The binder covered a surface of the Mu-like prophage FluMu gp41 family protein that ran from a helical face of mixed aliphatic and polar residues, past charged strand residues, to two loops bearing exposed nonpolar side chains. It was an 81-residue minibinder that met this surface with its first two helices. All structures and binding outcomes described here were computed, and none was measured.

Target sequence: MLEKTKIITLQTPLESAGGKLVYTELELKEPVLVQAEQFYERREQKGALNAMRLLISLVSGVPETPLANMQFTDYKRCEAYMLGFLGFDPSTDGNN

Starting binder sequence: SNETPAERGLKKAQLQYVEQSLEEAKKNPKAKGIERKLLQAIEFIEELLENYKDSDDQEFKDKLRDAKSQFEDLLKDHRAQ

Computed backbone of the complex, before any changes:
Amino acid sequence: MLEKTKIITLQTPLESAGGKLVYTELELKEPVLVQAEQFYERREQKGALNAMRLLISLVSGVPETPLANMQFTDYKRCEAYMLGFLGFDPSTDGNN
Amino acid sequence: SNETPAERGLKKAQLQYVEQSLEEAKKNPKAKGIERKLLQAIEFIEELLENYKDSDDQEFKDKLRDAKSQFEDLLKDHRAQ
Repeated sequence: MLEKTKIITLQTPLESAGGKLVYTELELKEPVLVQAEQFYERREQKGALNAMRLLISLVSGVPETPLANMQFTDYKRCEAYMLGFLGFDPSTDGNN
Repeated sequence: SNETPAERGLKKAQLQYVEQSLEEAKKNPKAKGIERKLLQAIEFIEELLENYKDSDDQEFKDKLRDAKSQFEDLLKDHRAQ
């Protein structure tokens, strides 16, 4: 159940691929289990930054393509919030 | 044709977002910010359809197209009030 959300205001707004929307903020939510599973699966395949971009997409409803253009400091604020839900460094051995 | 478990799981998570968002919009069509949420959902599906354009998984693509059509109908209904 997604009861917590956070709105992250972007320093650099993002444009949708078609140019029809401008995202000035991202609404992030606690992931449901199937979304969190995709983070861990993608991390194994393509690395942590790619996996977190996928997770941000799945909980925010913003496609991955525009998220690739995030200013990195905006990304790090999103990452910090999302890692809080993942319990996050329960251990580095969970990665192997 | 050949789909890895990881590919199947990703499609499942993508549909989970889409279908849950559609059900929430149907249950609460007057929620704050609903127009922006409908527009975002349509853009999300459009990127999925582009990413999967060469896929032969017609059932998955049809589910996406059906959901997109329903979001578009909700958007029309919202704008007509």

Each round mutated the template, meaning the best design up to that point, and was compared with it.

Round 1, A13F+Q40M+E47N, scored below the starting design and was discarded. Phe13 added target Gln35 to the Val34 and Leu58 contacts of the alanine, but binder Leu10 lost its backbone hydrogen bond to target Gln38. Met40 gave up the glutamine's bond to the backbone of target Ser60, and Asn47 lost bonds to the backbone of target Glu64 and Thr65. Crowding at position 13 or the missing hydrogen bonds could have been responsible.

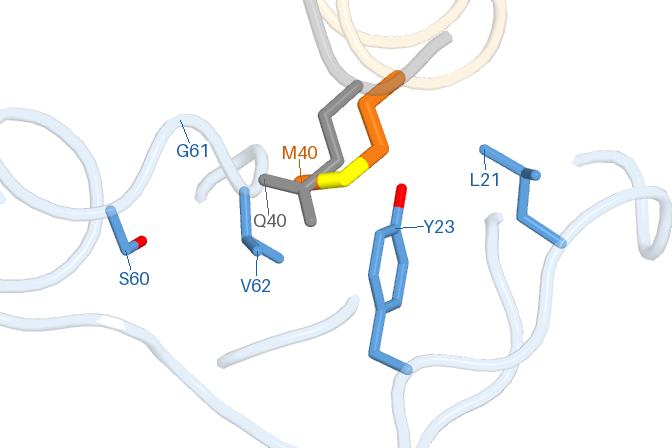
Q40M is shown with target Leu21, Tyr23 and Ser60, with the old side chain gray, the new one orange and target residues blue. Each close-up shows one of several predicted models, with close polar atoms joined by dashes; the discussion ignores those that don't recur across predictions.

In round 2, L10F+E24R+E47I scored far below the template. The complex could not be modelled reliably, leaving no new contacts to inspect. Binder Leu10 had rested against target Gln38 and Leu54, while Glu24 had only grazed target Lys29. Binder Glu47 had hydrogen-bonded to target Glu64 and Thr65, which an isoleucine side chain cannot do, but the three effects could not be separated.

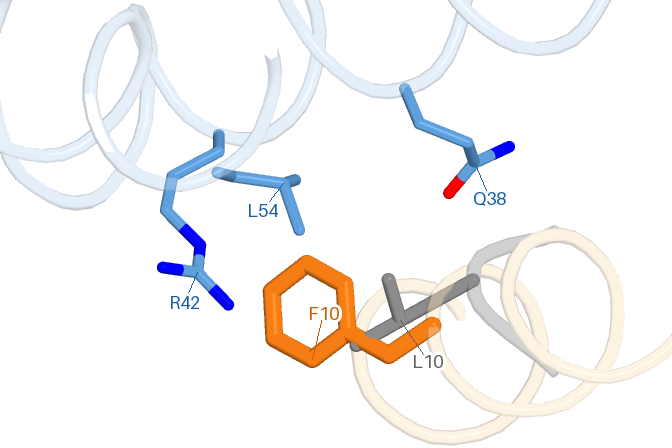
The site of L10F is shown with target Gln38, Arg42 and Leu54.

K27Q+Q40M+Q58E, in round 3, scored far above the template and replaced it. Binder Gln40 had touched target Tyr23 and bonded to the backbone of target Ser60. Met40 lay against both Leu21 and Tyr23 of the target, a patch suited to a flexible nonpolar chain, and binder Tyr17 gained a bond to the backbone of target Gly61. Binder positions 27 and 58 made no lasting contact before or after. Methionine was therefore the likeliest contributor, although the other two mutations made the binder more negative and may also have mattered.

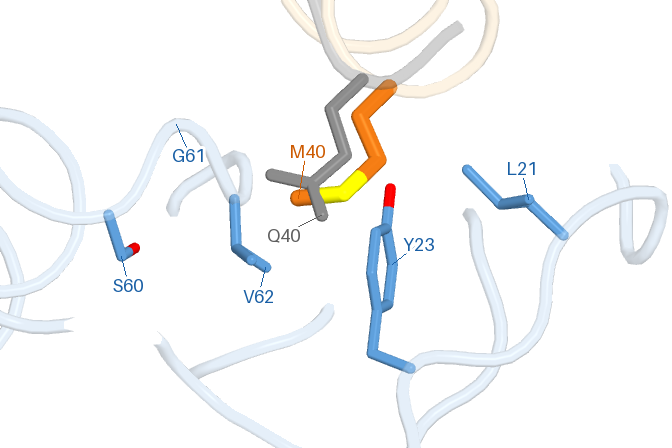
Q40M is shown among target Leu21, Tyr23, Ser60 and Val62.

Round 4 introduced Y17T alone, which scored above the template and was kept. The tyrosine had lain on target Leu58 and Gly61, bonding to the backbone of the latter. Threonine still touched target Leu58 and formed hydrogen bonds to its backbone and to target Gln35. Binder Ala13 gained contact with those same residues, and binder Lys12 with target Val34, suggesting that the shorter side chain let the first helix settle closer.

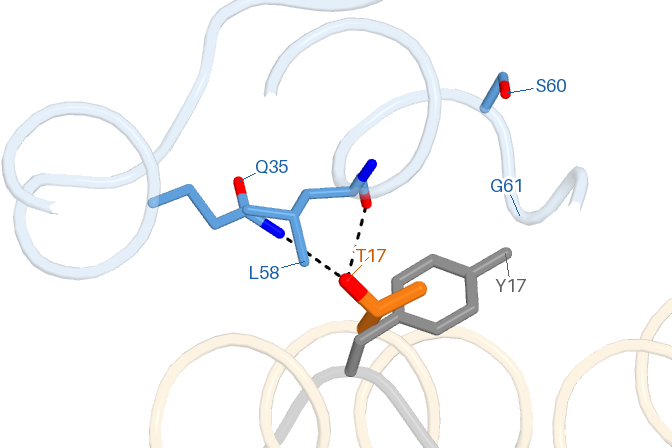
Y17T is shown with target Gln35, Leu58 and Gly61.

With Q16V+E43N, round 5 scored above the template, and both mutations were carried forward. Val16 only brushed target Val32 and Val34, where glutamine had packed. Asn43 kept the glutamate's contact with target Leu21 and added a hydrogen bond to target Tyr23, while binder Gln20 gained one to target Lys29. These polar gains may have outweighed the contacts lost by binder Gly9, Lys12 and Leu39, though neither mutation was tested alone.

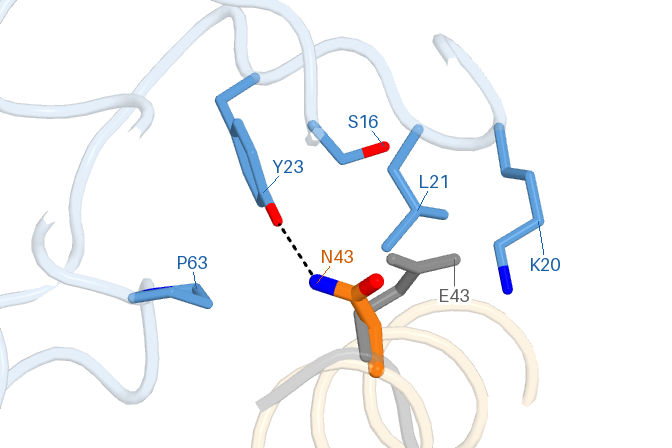
E43N is shown with target Ser16, Lys20, Leu21 and Tyr23.

Round 6 tested A13L+Q14M and scored far below the template. Leu13 extended to target Gln38, and Met14 pressed on target Leu58, which glutamine had hardly reached. However, binder Thr17 lost its hydrogen bonds, and Leu10 lost its backbone bond to target Gln38. The added bulk probably propped the helix away from its polar partners.

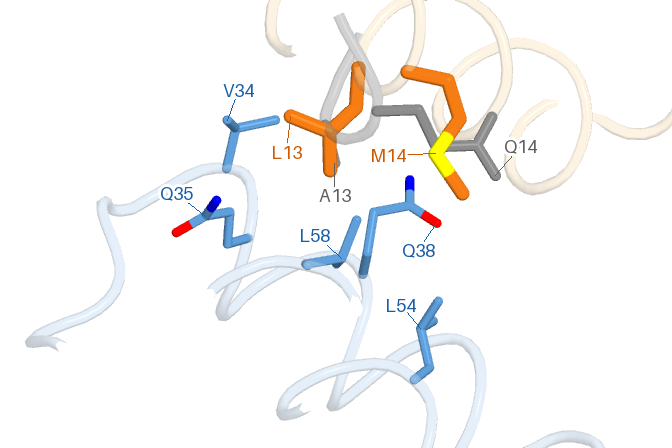
A13L+Q14M is shown against target Val34, Gln35, Gln38 and Leu58.

R36Q, in round 7, scored about level with the template, which stayed in place. Glutamine made the same hydrogen bond to the backbone of target Val22 as arginine had, so this contact appeared not to need a positive charge.

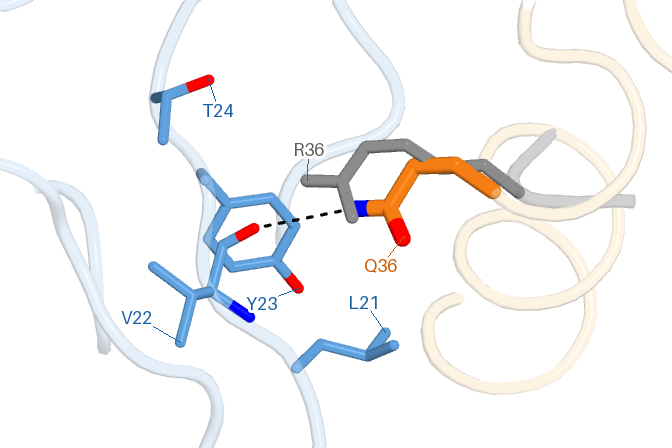
R36Q is shown beside target Leu21, Val22 and Tyr23.

In round 8, L10Y made no appreciable difference and was not kept. Tyrosine held on to target Leu54 but lost the leucine's packing and backbone bond with target Gln38. Binder Gly9 took over the bond, which may explain why a ring was tolerated. Aromatic bulk at this position thus seemed an unlikely sole cause of the result in round 2.

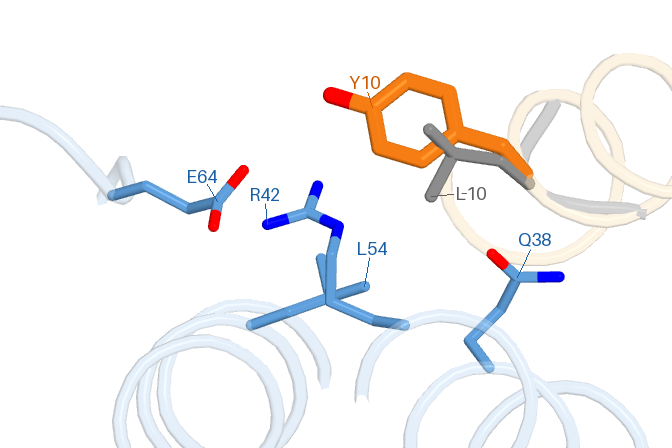
L10Y is shown with target Gln38, Arg42 and Leu54.

Round 9, L39V, roughly matched the template and left it unchanged. Valine sat against target Leu21, which leucine had only skimmed, but this small nonpolar contact apparently added little.

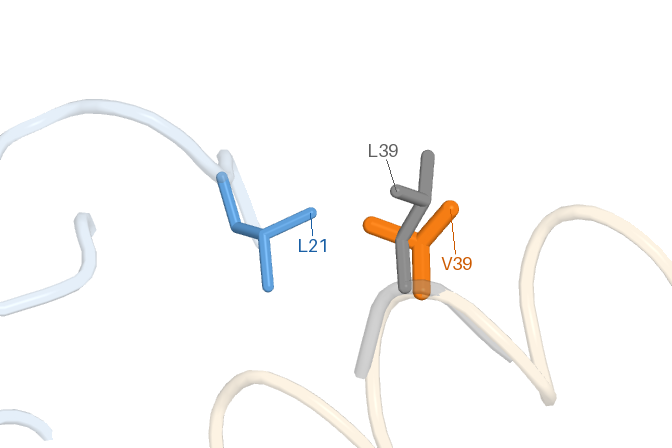
L39V is shown next to target Leu21.

V16E+F44S+E47D scored far below the template in round 10. Binder Phe44 had covered target Gly61, Val62 and Pro63, whereas serine scarcely reached that loop. Glu16 stayed peripheral, and Asp47 retained the contact with target Pro63. Binder Ala13 and Thr17 also lost interactions with target Leu58. Removing the ring, whose flat face suits exposed backbone and proline, was a plausible main cause.

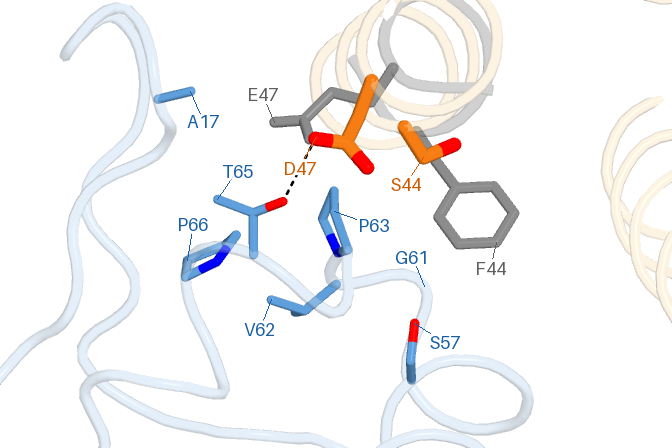
F44S+E47D is shown with target Gly61, Val62, Pro63 and Thr65.

Round 11 combined T17S+Q20E+E24D, scored on a par with the template and was not adopted. Ser17 reproduced the threonine's bonds to target Gln35 and Leu58, pointing to the hydroxyl as the useful group. Glu20 turned a hydrogen bond with target Lys29 into a salt bridge, while the shorter Asp24 lost its bridge to that lysine, so the two changes may have cancelled.

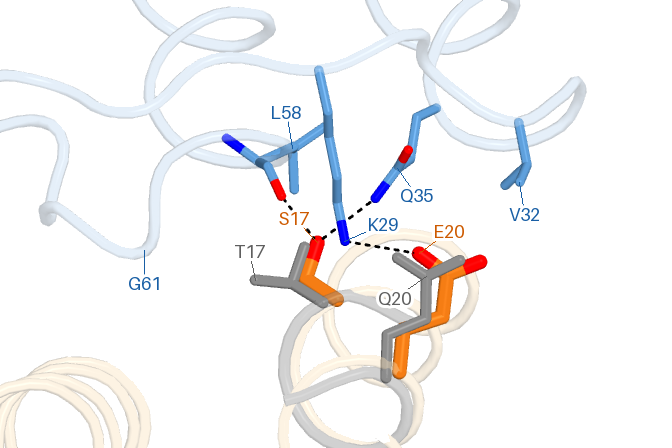
T17S+Q20E is shown with target Lys29, Gln35 and Leu58.

In round 12, L10N+F44V scored far below the template. The polar Asn10 lost the leucine's backbone bond to target Gln38 and made only glancing contact with it and target Leu54. Val44 retained target Pro63 but left Gly61 and Val62 of that loop uncovered. Thinner nonpolar packing on both helices probably accounted for the drop.

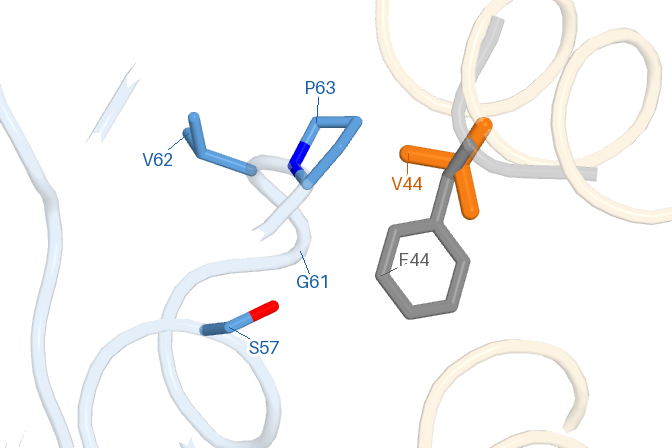
F44V is shown against target Gly61, Val62 and Pro63.

A13V+N43F, in round 13, scored below the template. Val13 reached target Gln38, but binder Thr17 lost its bond to the backbone of target Leu58, as it had alongside Leu13. Phe43 exchanged the asparagine's hydrogen bond to target Tyr23 for contact with target Lys20, and binder Gln20 no longer bonded to target Lys29. Extra packing again seemed a poor trade for hydrogen bonds, even though binder Glu47 gained bonds to target Thr65.

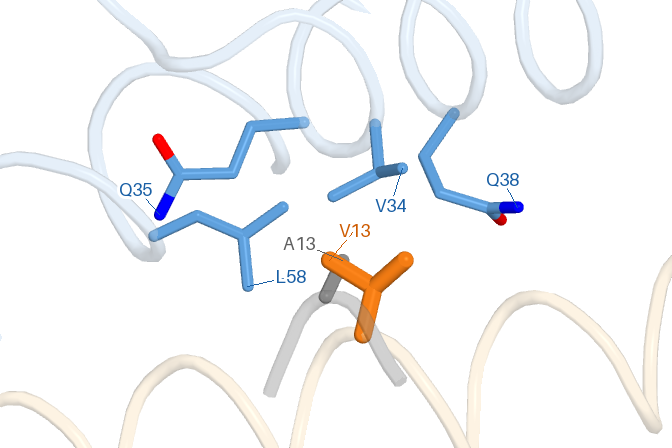
A13V is shown with target Val34, Gln35, Gln38 and Leu58.

Round 14 reversed a charge with E24K, scored about the same as the template and was not kept. The salt bridge moved from target Lys29 to target Glu27. With opposite charges close together, this strand could apparently partner either sign.

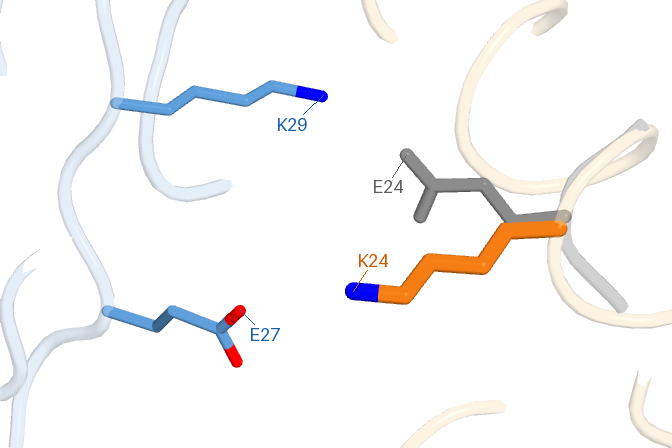
E24K is shown with target Glu27 and Lys29.

A6Y left round 15 essentially even with the template, which was retained. Alanine had hardly met target Gln38, Glu41 and Gln45, whereas tyrosine lay against them and hydrogen-bonded to target Arg42. The contacts did not explain the lack of gain.

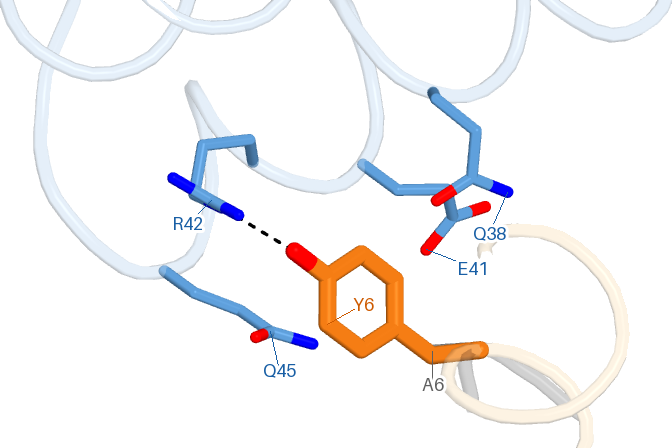
A6Y is shown with target Gln38, Glu41, Arg42 and Gln45.

In round 16, T17S+K30D+E47Q scored neither clearly above nor below the template and was set aside. Serine again preserved the threonine's hydrogen bonds, and binder position 30, in a loop, had no stable contact with either side chain. Gln47 rested on target Pro63 as glutamate had, suggesting that the charge was dispensable in this template.

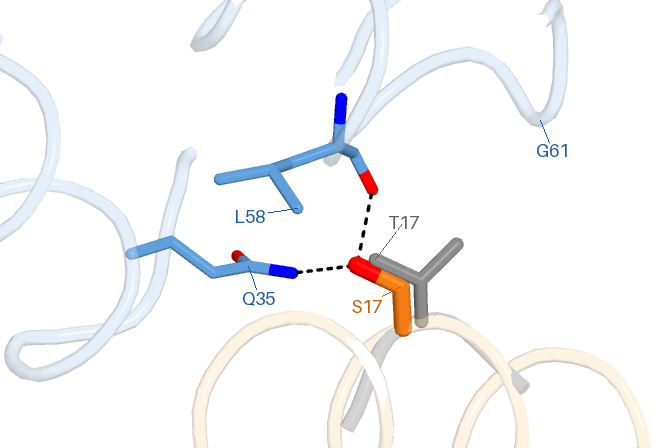
T17S is shown with target Gln35, Leu58 and Gly61.

Round 17, V16F, scored close to the template and did not displace it. The ring turned marginal contacts with target Val32, Val34 and Gln35 into full packing, but binder Gln20 lost its hydrogen bond to target Lys29, perhaps offsetting any benefit.

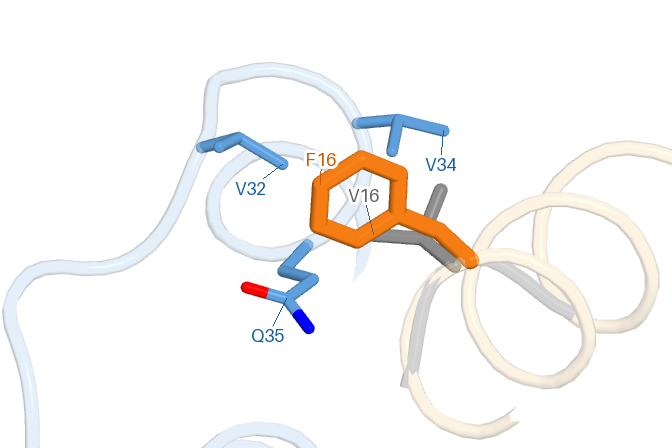
V16F is shown over target Val32, Val34 and Gln35.

R36Q+M40I+N43E was about level with the template in round 18 and was not carried forward. Gln36 kept the bond to the backbone of target Val22. Ile40 touched target Tyr23, as methionine had, and also target Val62. Glu43 kept the asparagine's contacts with target Leu21 and Tyr23 and added a bond to target Ser16. Each replacement preserved its predecessor's role, which probably explained the tie.

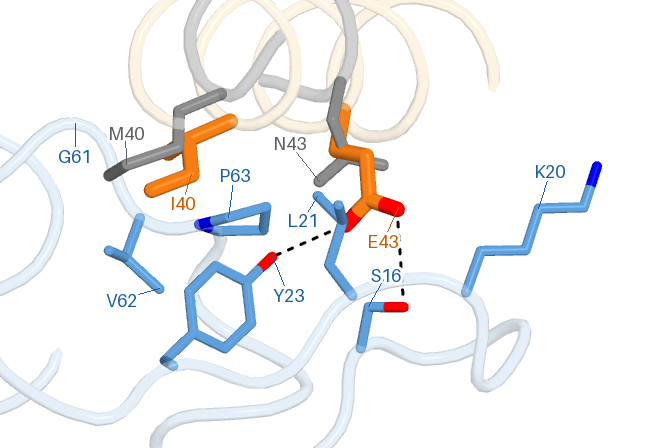
M40I+N43E is shown with target Ser16, Leu21, Tyr23 and Val62.

In round 19, G9P+L39H+F44S scored below the template. Pro9 and His39 were as marginal to the interface as the residues they replaced, but binder Leu10 lost its backbone bond to target Gln38, possibly because proline distorted the helix. Ser44 bonded to the backbone of target Gly61 and touched target Pro63, yet lacked the ring's broader coverage, which may also have contributed.

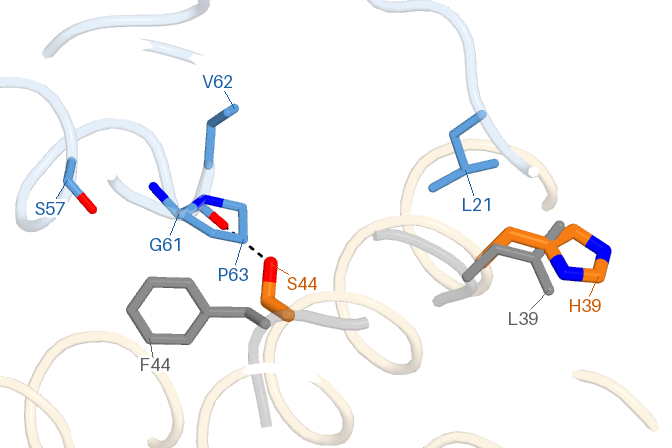
L39H+F44S is shown with target Leu21, Gly61, Val62 and Pro63.

The best design overall was the template from round 5, carrying Q16V+Y17T+K27Q+Q40M+E43N+Q58E. It scored far above the starting design, and its interface was predicted with confidence.

Final binder sequence: SNETPAERGLKKAQLVTVEQSLEEAKQNPKAKGIERKLLMAINFIEELLENYKDSDDEEFKDKLRDAKSQFEDLLKDHRAQ

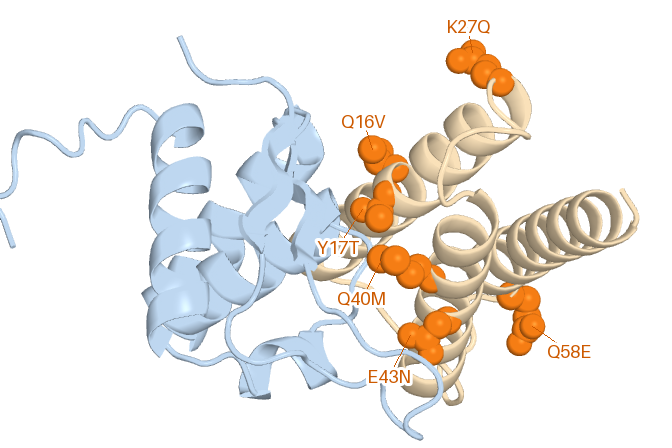
The whole final complex is shown with the target pale blue, the binder pale orange and the side chains that differ from the start as orange spheres.

On the binder's first helix, the predictions favored a close fit: a sizeable hydrophobic residue at position 10 against target Leu54, alanine at 13 against target Val34, Gln35 and Leu58, and threonine or serine at 17 bonding to target Gln35 and the Leu58 backbone. On the second helix, they favored methionine or isoleucine at 40 on target Tyr23, a polar partner for that tyrosine at 43, and phenylalanine at 44 across target Gly61 to Pro63. Around this core, binder Gln20 and Glu24 paired with target Lys29, binder Arg36 bonded to the backbone of target Val22, and binder Lys37 and Glu46 formed salt bridges with target Glu27 and Lys20, respectively. Rings at binder positions 6 and 16 brought no predicted gain. Every design that enlarged Ala13 or shrank Phe44 scored below its template, as did those with proline at 9, asparagine at 10 or isoleucine at 47. These were the changes the predictions argued against, although each was tested only alongside other mutations.